# Reading the interface of a minibinder, mutation by mutation

The starting design is a helical minibinder of 68 residues, modelled against 2-amino-4-hydroxy-6-hydroxymethyldihydropteridine pyrophosphokinase from an Aquificota bacterium.

Target: MATVYISLGSNMGSRLANCLTALERMEGFGIKVEKGSPWFLSEPLGLPQPWFINAVARTYTLMSPHTLLHRLQEIEREMGRKTKGTGGPRIIDLDIILYDRIVLTTPWLTLPHPRFRERRFVLEPLVTLAPRLKDPLTGLTAQELLEKCQDPSRVIPLKTVGKDLEIGGLDRPAHPERLPRAFWCRL

Starting design: DELERELEAAERVFERRVARIKNPEGKEEGRRVLERFRRYMKEGEDDPSRLVWEMINVDFGSARFLAR

Modelled complex:
């Protein structure tokens, strides 16, 4: 049985519902969710697009790393095909961040995930879940990685929702630092 | 608005999940979590992140994952 940290994200359609559907499909393949981070709103990098909802799940599985990757890709494909007609960004992203303490590089899979140390939307949830979890490549804890992270993207806990937030125009949030005063964002 | 629609879509996923739970204790726990999520939708009380993970883990076999 392996302990696996999996990142989930969505910035298209019903973002939270998409992540919930993905988690249920993961259970259907025998991926057991042990514990999850809080959910976050995260600012997309690069081209203008809607903000993501992100979280990290600590899971257990009997699948090998490559079998697990195949199953996660199957979920992404099935969920993307069901919503392809709406066009645009990602219905669901499922990434393996860490699989036990395995260091692996193949043409199909790199573990730990090669970009996670540069992604605040992975590190922020990961730290809330397992701050002392060590990265087998660097020897640094998740907390230490977050402290060194140069990603300028905003990652905001999903605690309050409000009508005052201009992020309601979800294709390009103009001023995400103005958080709603309503029940979604209570920092 | 769009956010309210997203929360309603999540509520429907939760409803379907509770309906599929076979274990009676897990199903009742799922109903309580769903009611708390509905209250959160109306009043903003509670922690939506915690409610989501509680709902994912309400199955009888997953109940121990909700323990601290």
């Amino acid at each position: 049985m392996a302990t696996v940290y999996i990142s989930l994200g969505s910035n298209m359609g019903s973002r939270l519902a998409n992540c919930l559907t993905a988690l249920e499909r993961m259970e259907g393949f025998g991926i057991k969710v042990e514990k999850g981070s809080p959910w976050f709103l995260s600012e997309p990098l690069g081209l203008p697009q809607p903000w993501f909802i992100n979280a990290v799940a600590r899971t257990y599985t009997l699948m090998s790393p490559h079998t697990l990757l195949h199953r996660l890709q199957e979920i992404e494909r099935e969920m993307g095909r069901k919503t392809k007609g709406t066009g645009g960004p990602r219905i669901i992203d499922l990434d393996i961040i860490l699989y036990d303490r395995i260091v692996l590089t193949t043409p199909w899979l790199t573990l730990p995930h090669p970009r996670f140390r540069e992604r605040r939307f992975v590190l922020e949830p990961l730290v809330t879940l397992a701050p002392r979890l060590k990265d087998p490549l660097t020897g640094l804890t998740a907390q230490e990685l977050l402290e060194k992270c140069q990603d300028p993207s905003r990652v905001i806990p999903l605690k309050t929702v409000g009508k005052d937030l201009e992020i309601g125009g979800l294709d390009r949030p103009a001023h995400p630092e103005r958080l709603p005063r309503a029940f979604w964002c209570r920092l | 608005d769009e956010l309210e629609r997203e929360l309603e879509a999540a509520e429907r996923v939760f409803e379907r999940r509770v309906a599929r739970i076979k274990n009676p204790e897990g199903k009742e726990e799922g109903r309580r979590v769903l009611e708390r999520f509905r209250r959160y939708m109306k009043e903003g009380e509670d922690d939506p992140s915690r409610l989501v993970w509680e709902m994912i883990n309400v199955d009888f076999g997953s109940a121990r994952f909700l323990a601290r």

The binder rests mainly on its first and third helices. Along the first, Glu6 pairs with target Arg15, Ala10, Val13 and Phe14 lie against the helix bearing target Leu16 and Leu20, and Arg17 and Arg20 pair with target Glu24. From the third, Val52, Trp53 and Ile56 cover a hydrophobic patch that includes target Leu23, Val33 and Trp39.

All structures and outcomes here come from a prediction model, not from measurement, and real binding may differ. Each trial mutates the working design, the best binder so far.

## Trial 1: alanine in place of Glu2

Glu2, at the start of the first helix, only grazes target Gly168. What does shortening it do?

Prediction: The modelled interface improves. Ala2 and its neighbour Leu3 gain contact with target Cys185, and the backbone of binder Met41 hydrogen-bonds to target Arg181. A small, uncharged side chain may let this end settle closer. Ala2 joins the working design.

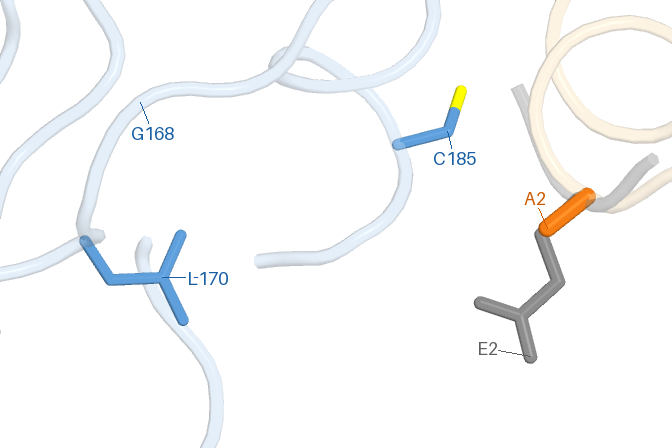
Alanine in place of Glu2 near target Gly168, Leu170 and Cys185, with the old side chain gray, the new one orange and target residues blue. These views use one predicted model apiece and draw its polar contacts as dashes; only those that persist from model to model count as bonds in the text.

## Trial 2: histidine in place of Glu6, aspartate in place of Glu43, tyrosine in place of Gly44, glutamine in place of Trp53

Glu6 forms a salt bridge with target Arg15, while Trp53 lies against target Leu23, Val33 and Trp39. Glu43 and Gly44, where the second helix ends, brush target Lys163. How does this combination fare?

Prediction: It is predicted to be severely damaging, and the model cannot place the binder reliably. Losing a charge pair and a large aromatic ring could both matter, but their effects cannot be separated.

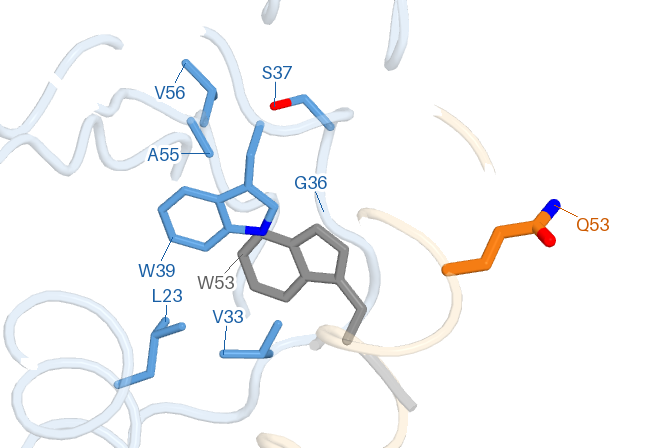
Glutamine in place of Trp53, overlaid on the earlier pose near target Leu23, Val33 and Trp39.

## Trial 3: leucine in place of Phe14 and Arg17, phenylalanine in place of Tyr40, asparagine in place of Phe60

Phe14 touches target Leu20, and Arg17 pairs with target Glu24 and Glu27. Tyr40 skims target Arg181, and Phe60, in a loop, leans on target Glu27. What follows from changing all four?

Prediction: Predicted affinity is much lower, and the binder shifts. Both leucines keep touching the target, Phe40 has no lasting contact, and Asn60 hydrogen-bonds to target Glu27 and Val33. The lost salt bridges are a plausible cause, though no mutation is isolated.

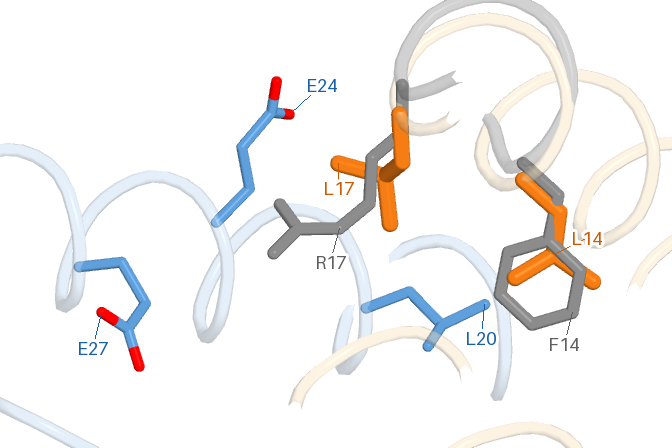
Leucine in place of Arg17 and Phe14, beside target Leu20, Glu24 and Glu27.

## Trial 4: tyrosine in place of Arg64

Arg64 sits in the binder's tail without a stable contact to the target. Does its identity matter?

Prediction: The predicted effect is negative. Tyr64 finds no partner either, yet the binder moves, and Leu3 and Leu7 lose contacts with the target's C-terminal stretch. Local contacts do not explain this result.

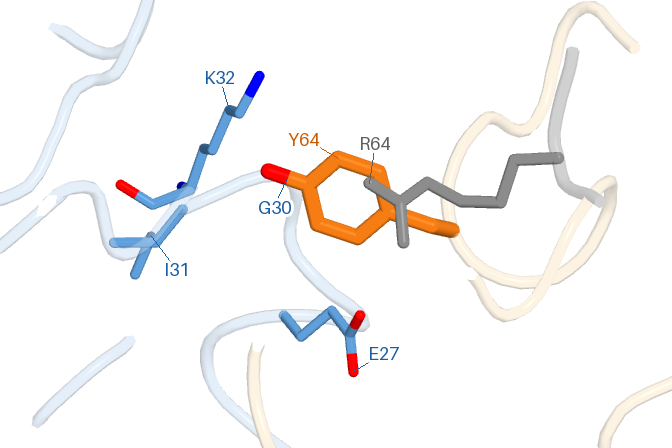
Tyrosine in place of Arg64 near target Glu27 and Lys32, with the old binder overlaid on the new pose.

## Trial 5: leucine in place of Trp53

Trp53 spans target Leu23, Val33, Gly36, Trp39 and Ala57, and hydrogen-bonds to the backbone of target Ser37. What happens with a smaller hydrophobic residue?

Prediction: The modelled interface deteriorates sharply. Leu53 touches only target Ser37, and the binder slides, pulling Phe14 off target Leu20. Hydrophobicity alone seems insufficient, as leucine lacks both the broad ring and its hydrogen-bond donor.

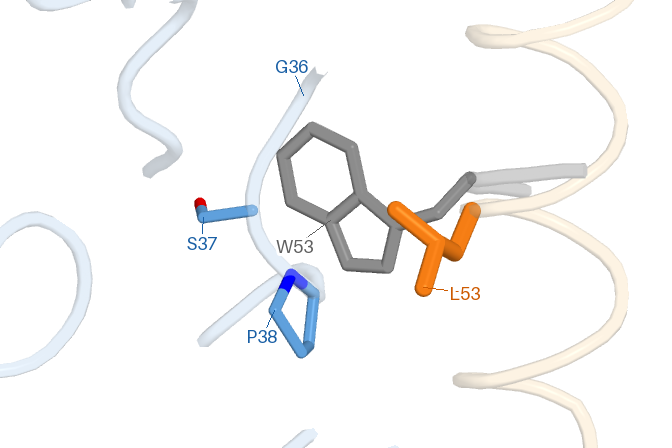
Leucine in place of Trp53 near target Gly36, Ser37 and Pro38, with the old binder overlaid on the new pose.

## Trial 6: glutamate in place of Arg17

Arg17 reaches from the first helix to target Glu24 and Glu27. How does the design respond to the opposite charge?

Prediction: The mutation is predicted to be very damaging, leaving no trustworthy placement. The likely reason is that attraction to the acidic patch turns into repulsion.

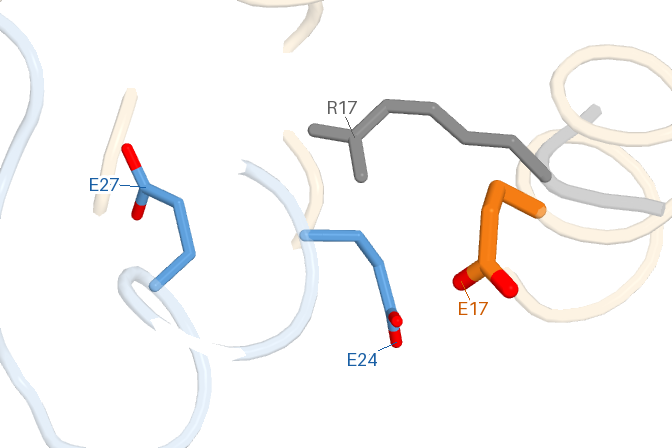
Glutamate in place of Arg17, with target Glu24 and Glu27.

## Trial 7: tyrosine in place of Arg20

One helical turn further on, Arg20 also pairs with target Glu24. What does an aromatic ring do here?

Prediction: Predicted affinity is lower. Tyr20 makes no lasting contact, and binder Arg16 takes up a salt bridge with target Glu24. That substitute apparently falls short, suggesting that positive charge is useful at position 20 itself.

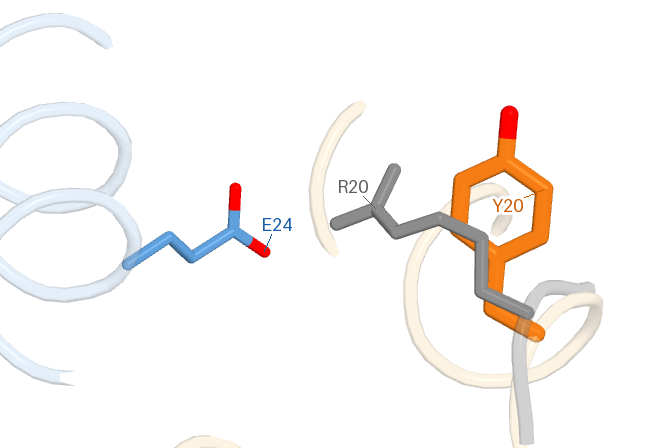
Tyrosine in place of Arg20, beside target Glu24.

## Trial 8: tyrosine in place of Phe14

Phe14, midway along the first helix, rests on target Leu20. What difference does an added hydroxyl make?

Prediction: The predicted effect is strongly negative. Tyr14 loses hold of the target, the binder shifts, and Leu3 leaves target Arg181, Trp184 and Cys185. The hydroxyl may be hard to accommodate in nonpolar surroundings, where it needs both room and a hydrogen-bond partner.

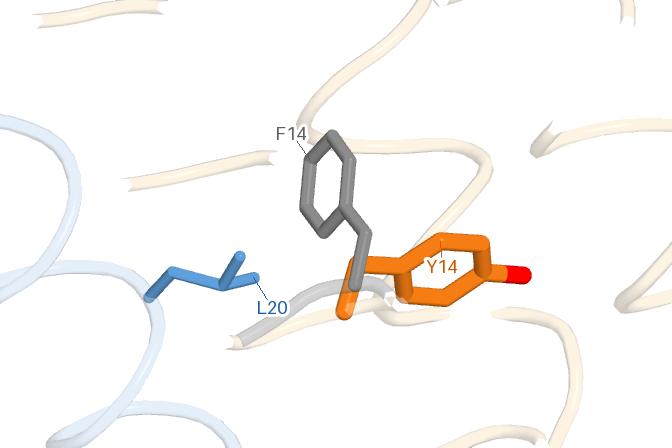
Tyrosine in place of Phe14, beside target Leu20.

## Trial 9: aspartate in place of Glu6

Glu6 touches target Ser14 and Cys185 and engages both the charge and the backbone of target Arg15. How does a shorter acid compare?

Prediction: The mutation is predicted to be advantageous. Asp6 keeps the salt bridge and hydrogen bond and now lies against target Arg15 and Ile53. The binder shifts, bringing Leu3 onto target Leu158 and Val161, so the gain may come from this reseating. Asp6 is carried forward.

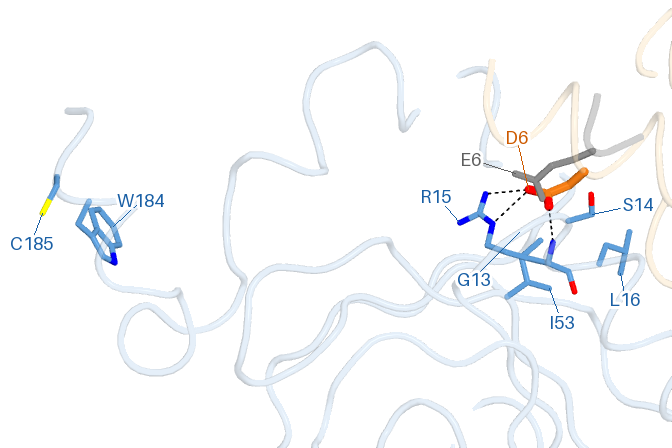
Aspartate in place of Glu6, near target Ser14, Arg15 and Ile53.

## Trial 10: isoleucine in place of Leu3 and Val52, glutamate in place of Asp6 and Asp46

Leu3 touches target Leu158 and Val161, Asp6 pairs with target Arg15, and Val52 meets target Trp39. Asp46, in a loop, has no regular partner. What do four conservative mutations add up to?

Prediction: The modelled interface deteriorates and the binder moves. Ile3 switches to target Leu165 and Leu187, Glu6 keeps Arg15 but loses target Ile53, and Ile52 adds target Leu16. Glu46 stays free. The contacts single out no cause.

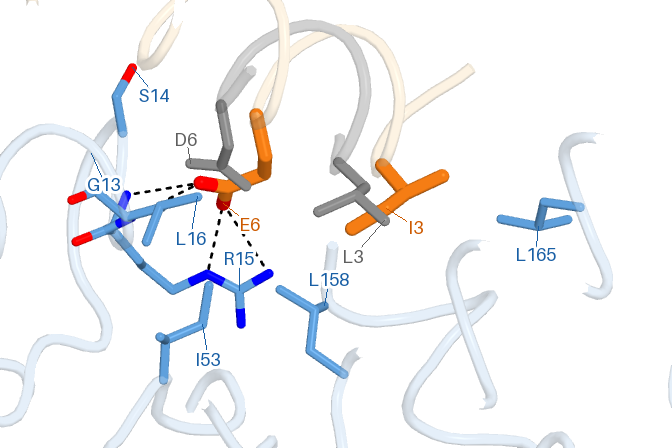
Glutamate in place of Asp6 and isoleucine in place of Leu3, near target Arg15, Ile53, Leu158 and Leu165.

## Trial 11: glutamate in place of Ala10

Ala10, in the first helix, sits against target Leu16. What comes of a longer, charged side chain?

Prediction: Predicted affinity is far lower, with no dependable binding arrangement. Glutamate probably crowds this spot and forces a charge against a nonpolar surface.

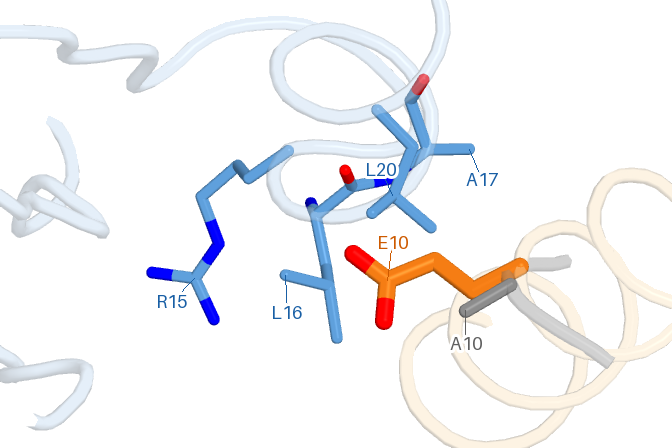
Glutamate in place of Ala10, overlaid on the earlier pose near target Leu16, Ala17 and Leu20.

## Trial 12: phenylalanine in place of Asp59

Asp59 lies in the loop after the third helix and makes no consistent contact with the target. What does a hydrophobic ring change?

Prediction: The mutation is predicted to be tolerated, with little net effect. Phe59 also stays clear of the target, presumably leaving its ring nothing to contribute, while contacts elsewhere are both gained and lost. The working design keeps Asp59.

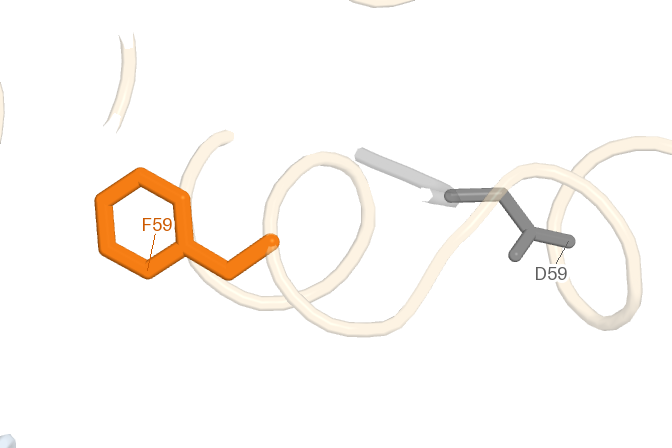
Phenylalanine in place of Asp59, with the old binder overlaid on the new pose and no target residue near enough to draw.

## Trial 13: phenylalanine in place of Asp6 and Val13, lysine in place of Arg17, aspartate in place of Val52

Asp6 and Arg17 form salt bridges with the target. Val13 touches target Ala17 and Leu20, and Val52 touches target Trp39. How does the interface take these mutations?

Prediction: The predicted effect is heavily negative, and no convincing pose emerges. A lost charge pair, added bulk and an acid beside the hydrophobic patch are all possible causes.

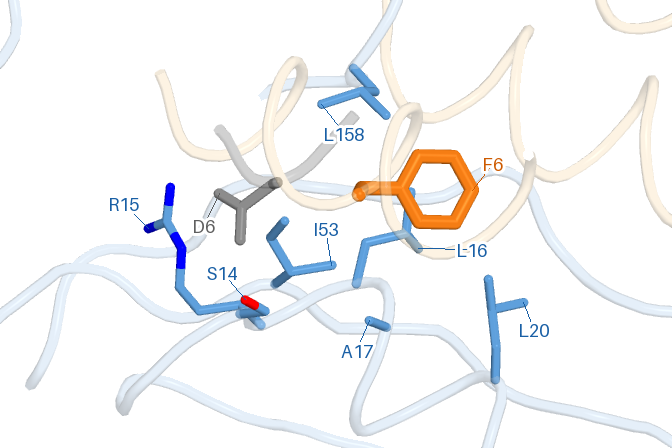
Phenylalanine in place of Asp6, overlaid on the earlier pose near target Arg15, Leu16 and Ile53.

## Trial 14: asparagine in place of Phe60

Phe60 leans on target Glu27. What does this mutation from trial 3 do alone?

Prediction: Predicted affinity is essentially unchanged. Asn60 only brushes target Glu27, Lys32 and Val33, so the ring seems dispensable. This points toward the other mutations in trial 3, although the background now differs. Phe60 stays in the working design.

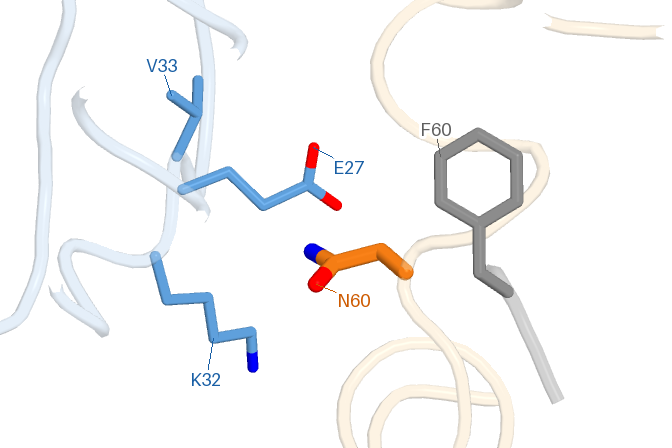
Asparagine in place of Phe60, near target Glu27, Lys32 and Val33.

## Trial 15: glutamate in place of Asp6, tyrosine in place of Leu7, arginine in place of Asn57, asparagine in place of Phe60

Asp6 pairs with target Arg15, and Phe60 touches target Glu27. Leu7 grazes target Leu16, as Asn57 in the third helix does target Val33. What is their joint effect?

Prediction: The modelled interface improves, with a shift in pose. Glu6 keeps the salt bridge and hydrogen-bonds to the backbone of target Arg15 and Leu16. Tyr7 settles on target Leu16, Arg57 hydrogen-bonds to the backbone of target Val33 and Glu34, and Asn60 contributes little contact. Longer side chains may turn glancing contacts into useful ones, but the credit cannot be divided. All four mutations are kept.

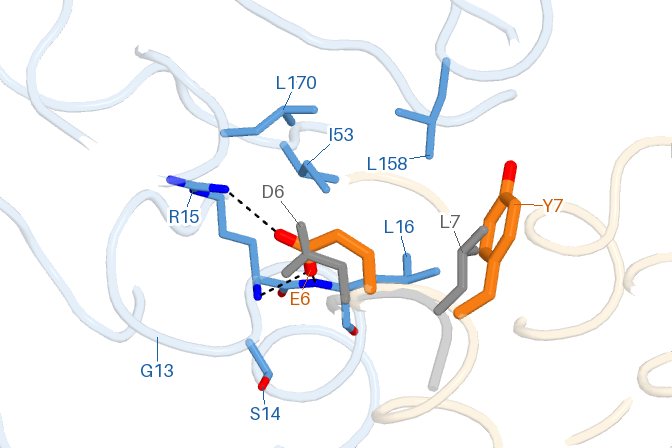
Glutamate in place of Asp6 and tyrosine in place of Leu7, near target Arg15, Leu16 and Ile53.

## Trial 16: alanine in place of Glu6 and Arg17, tyrosine in place of Ile56, valine in place of Phe65

Glu6 and Arg17 hold their salt bridges. Ile56 nestles against target Leu20, Leu23 and Val33, and Phe65, in the tail, meets target Met1, Lys32, Tyr60 and Leu62. Where do these mutations leave the design?

Prediction: They are predicted to be highly damaging, and the binder's position becomes uncertain. Removing the charges and reshaping the hydrophobic contacts may each contribute.

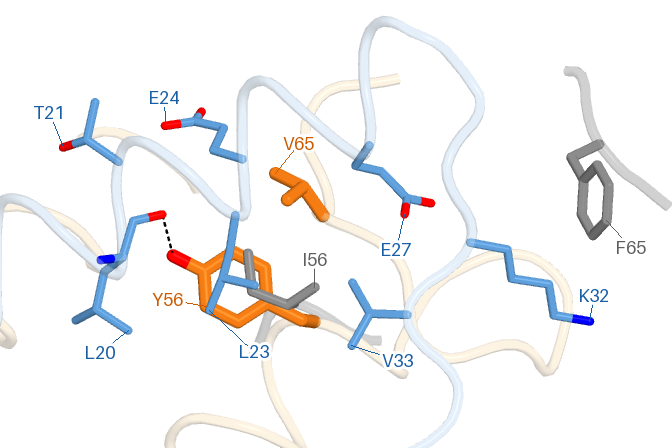
Tyrosine in place of Ile56 and valine in place of Phe65, near target Leu20, Leu23, Lys32 and Val33.

## What this target wants from a binder

The best design comes from trial 15. It differs from the start by Ala2, Tyr7, Arg57 and Asn60, and has a confidently modelled interface and much higher predicted affinity.

Final design: DALEREYEAAERVFERRVARIKNPEGKEEGRRVLERFRRYMKEGEDDPSRLVWEMIRVDNGSARFLAR

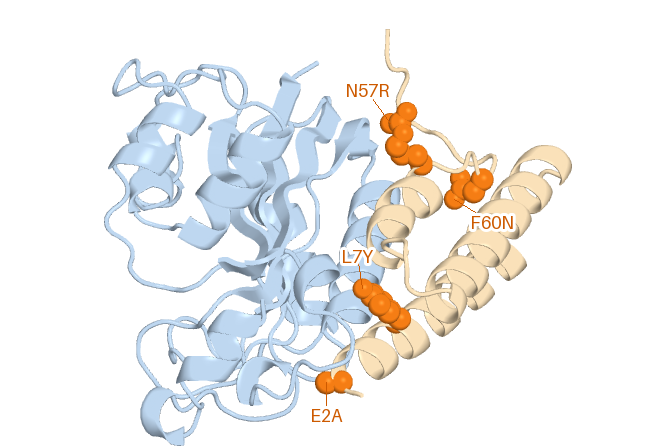
The final complex, with the target pale blue, the binder pale orange and side chains that differ from the start as orange spheres.

The predictions favor a hydrophobic centre flanked by matched charges. In the centre, they favor binder Trp53 across the patch around target Leu23, Val33 and Trp39, Phe14 on target Leu20, and a small Ala10 against target Leu16. Binder Val13, Val52, Ile56 and Phe65 add nonpolar contacts, though none is tested alone.

On the flanks, they favor an acid at binder position 6 for target Arg15, its best length apparently depending on context, and arginines at 17 and 20 for the acidic patch around target Glu24. Alanine is preferred to glutamate at position 2, while Tyr7 and Arg57 are supported only as part of a group.

The predictions argue against a smaller side chain at 53, a hydroxyl on the ring at 14, an acid at 10 or 17, and tyrosine at 20. Positions 59 and 60 appear forgiving, but position 64 shows that a residue can matter without steadily touching the target.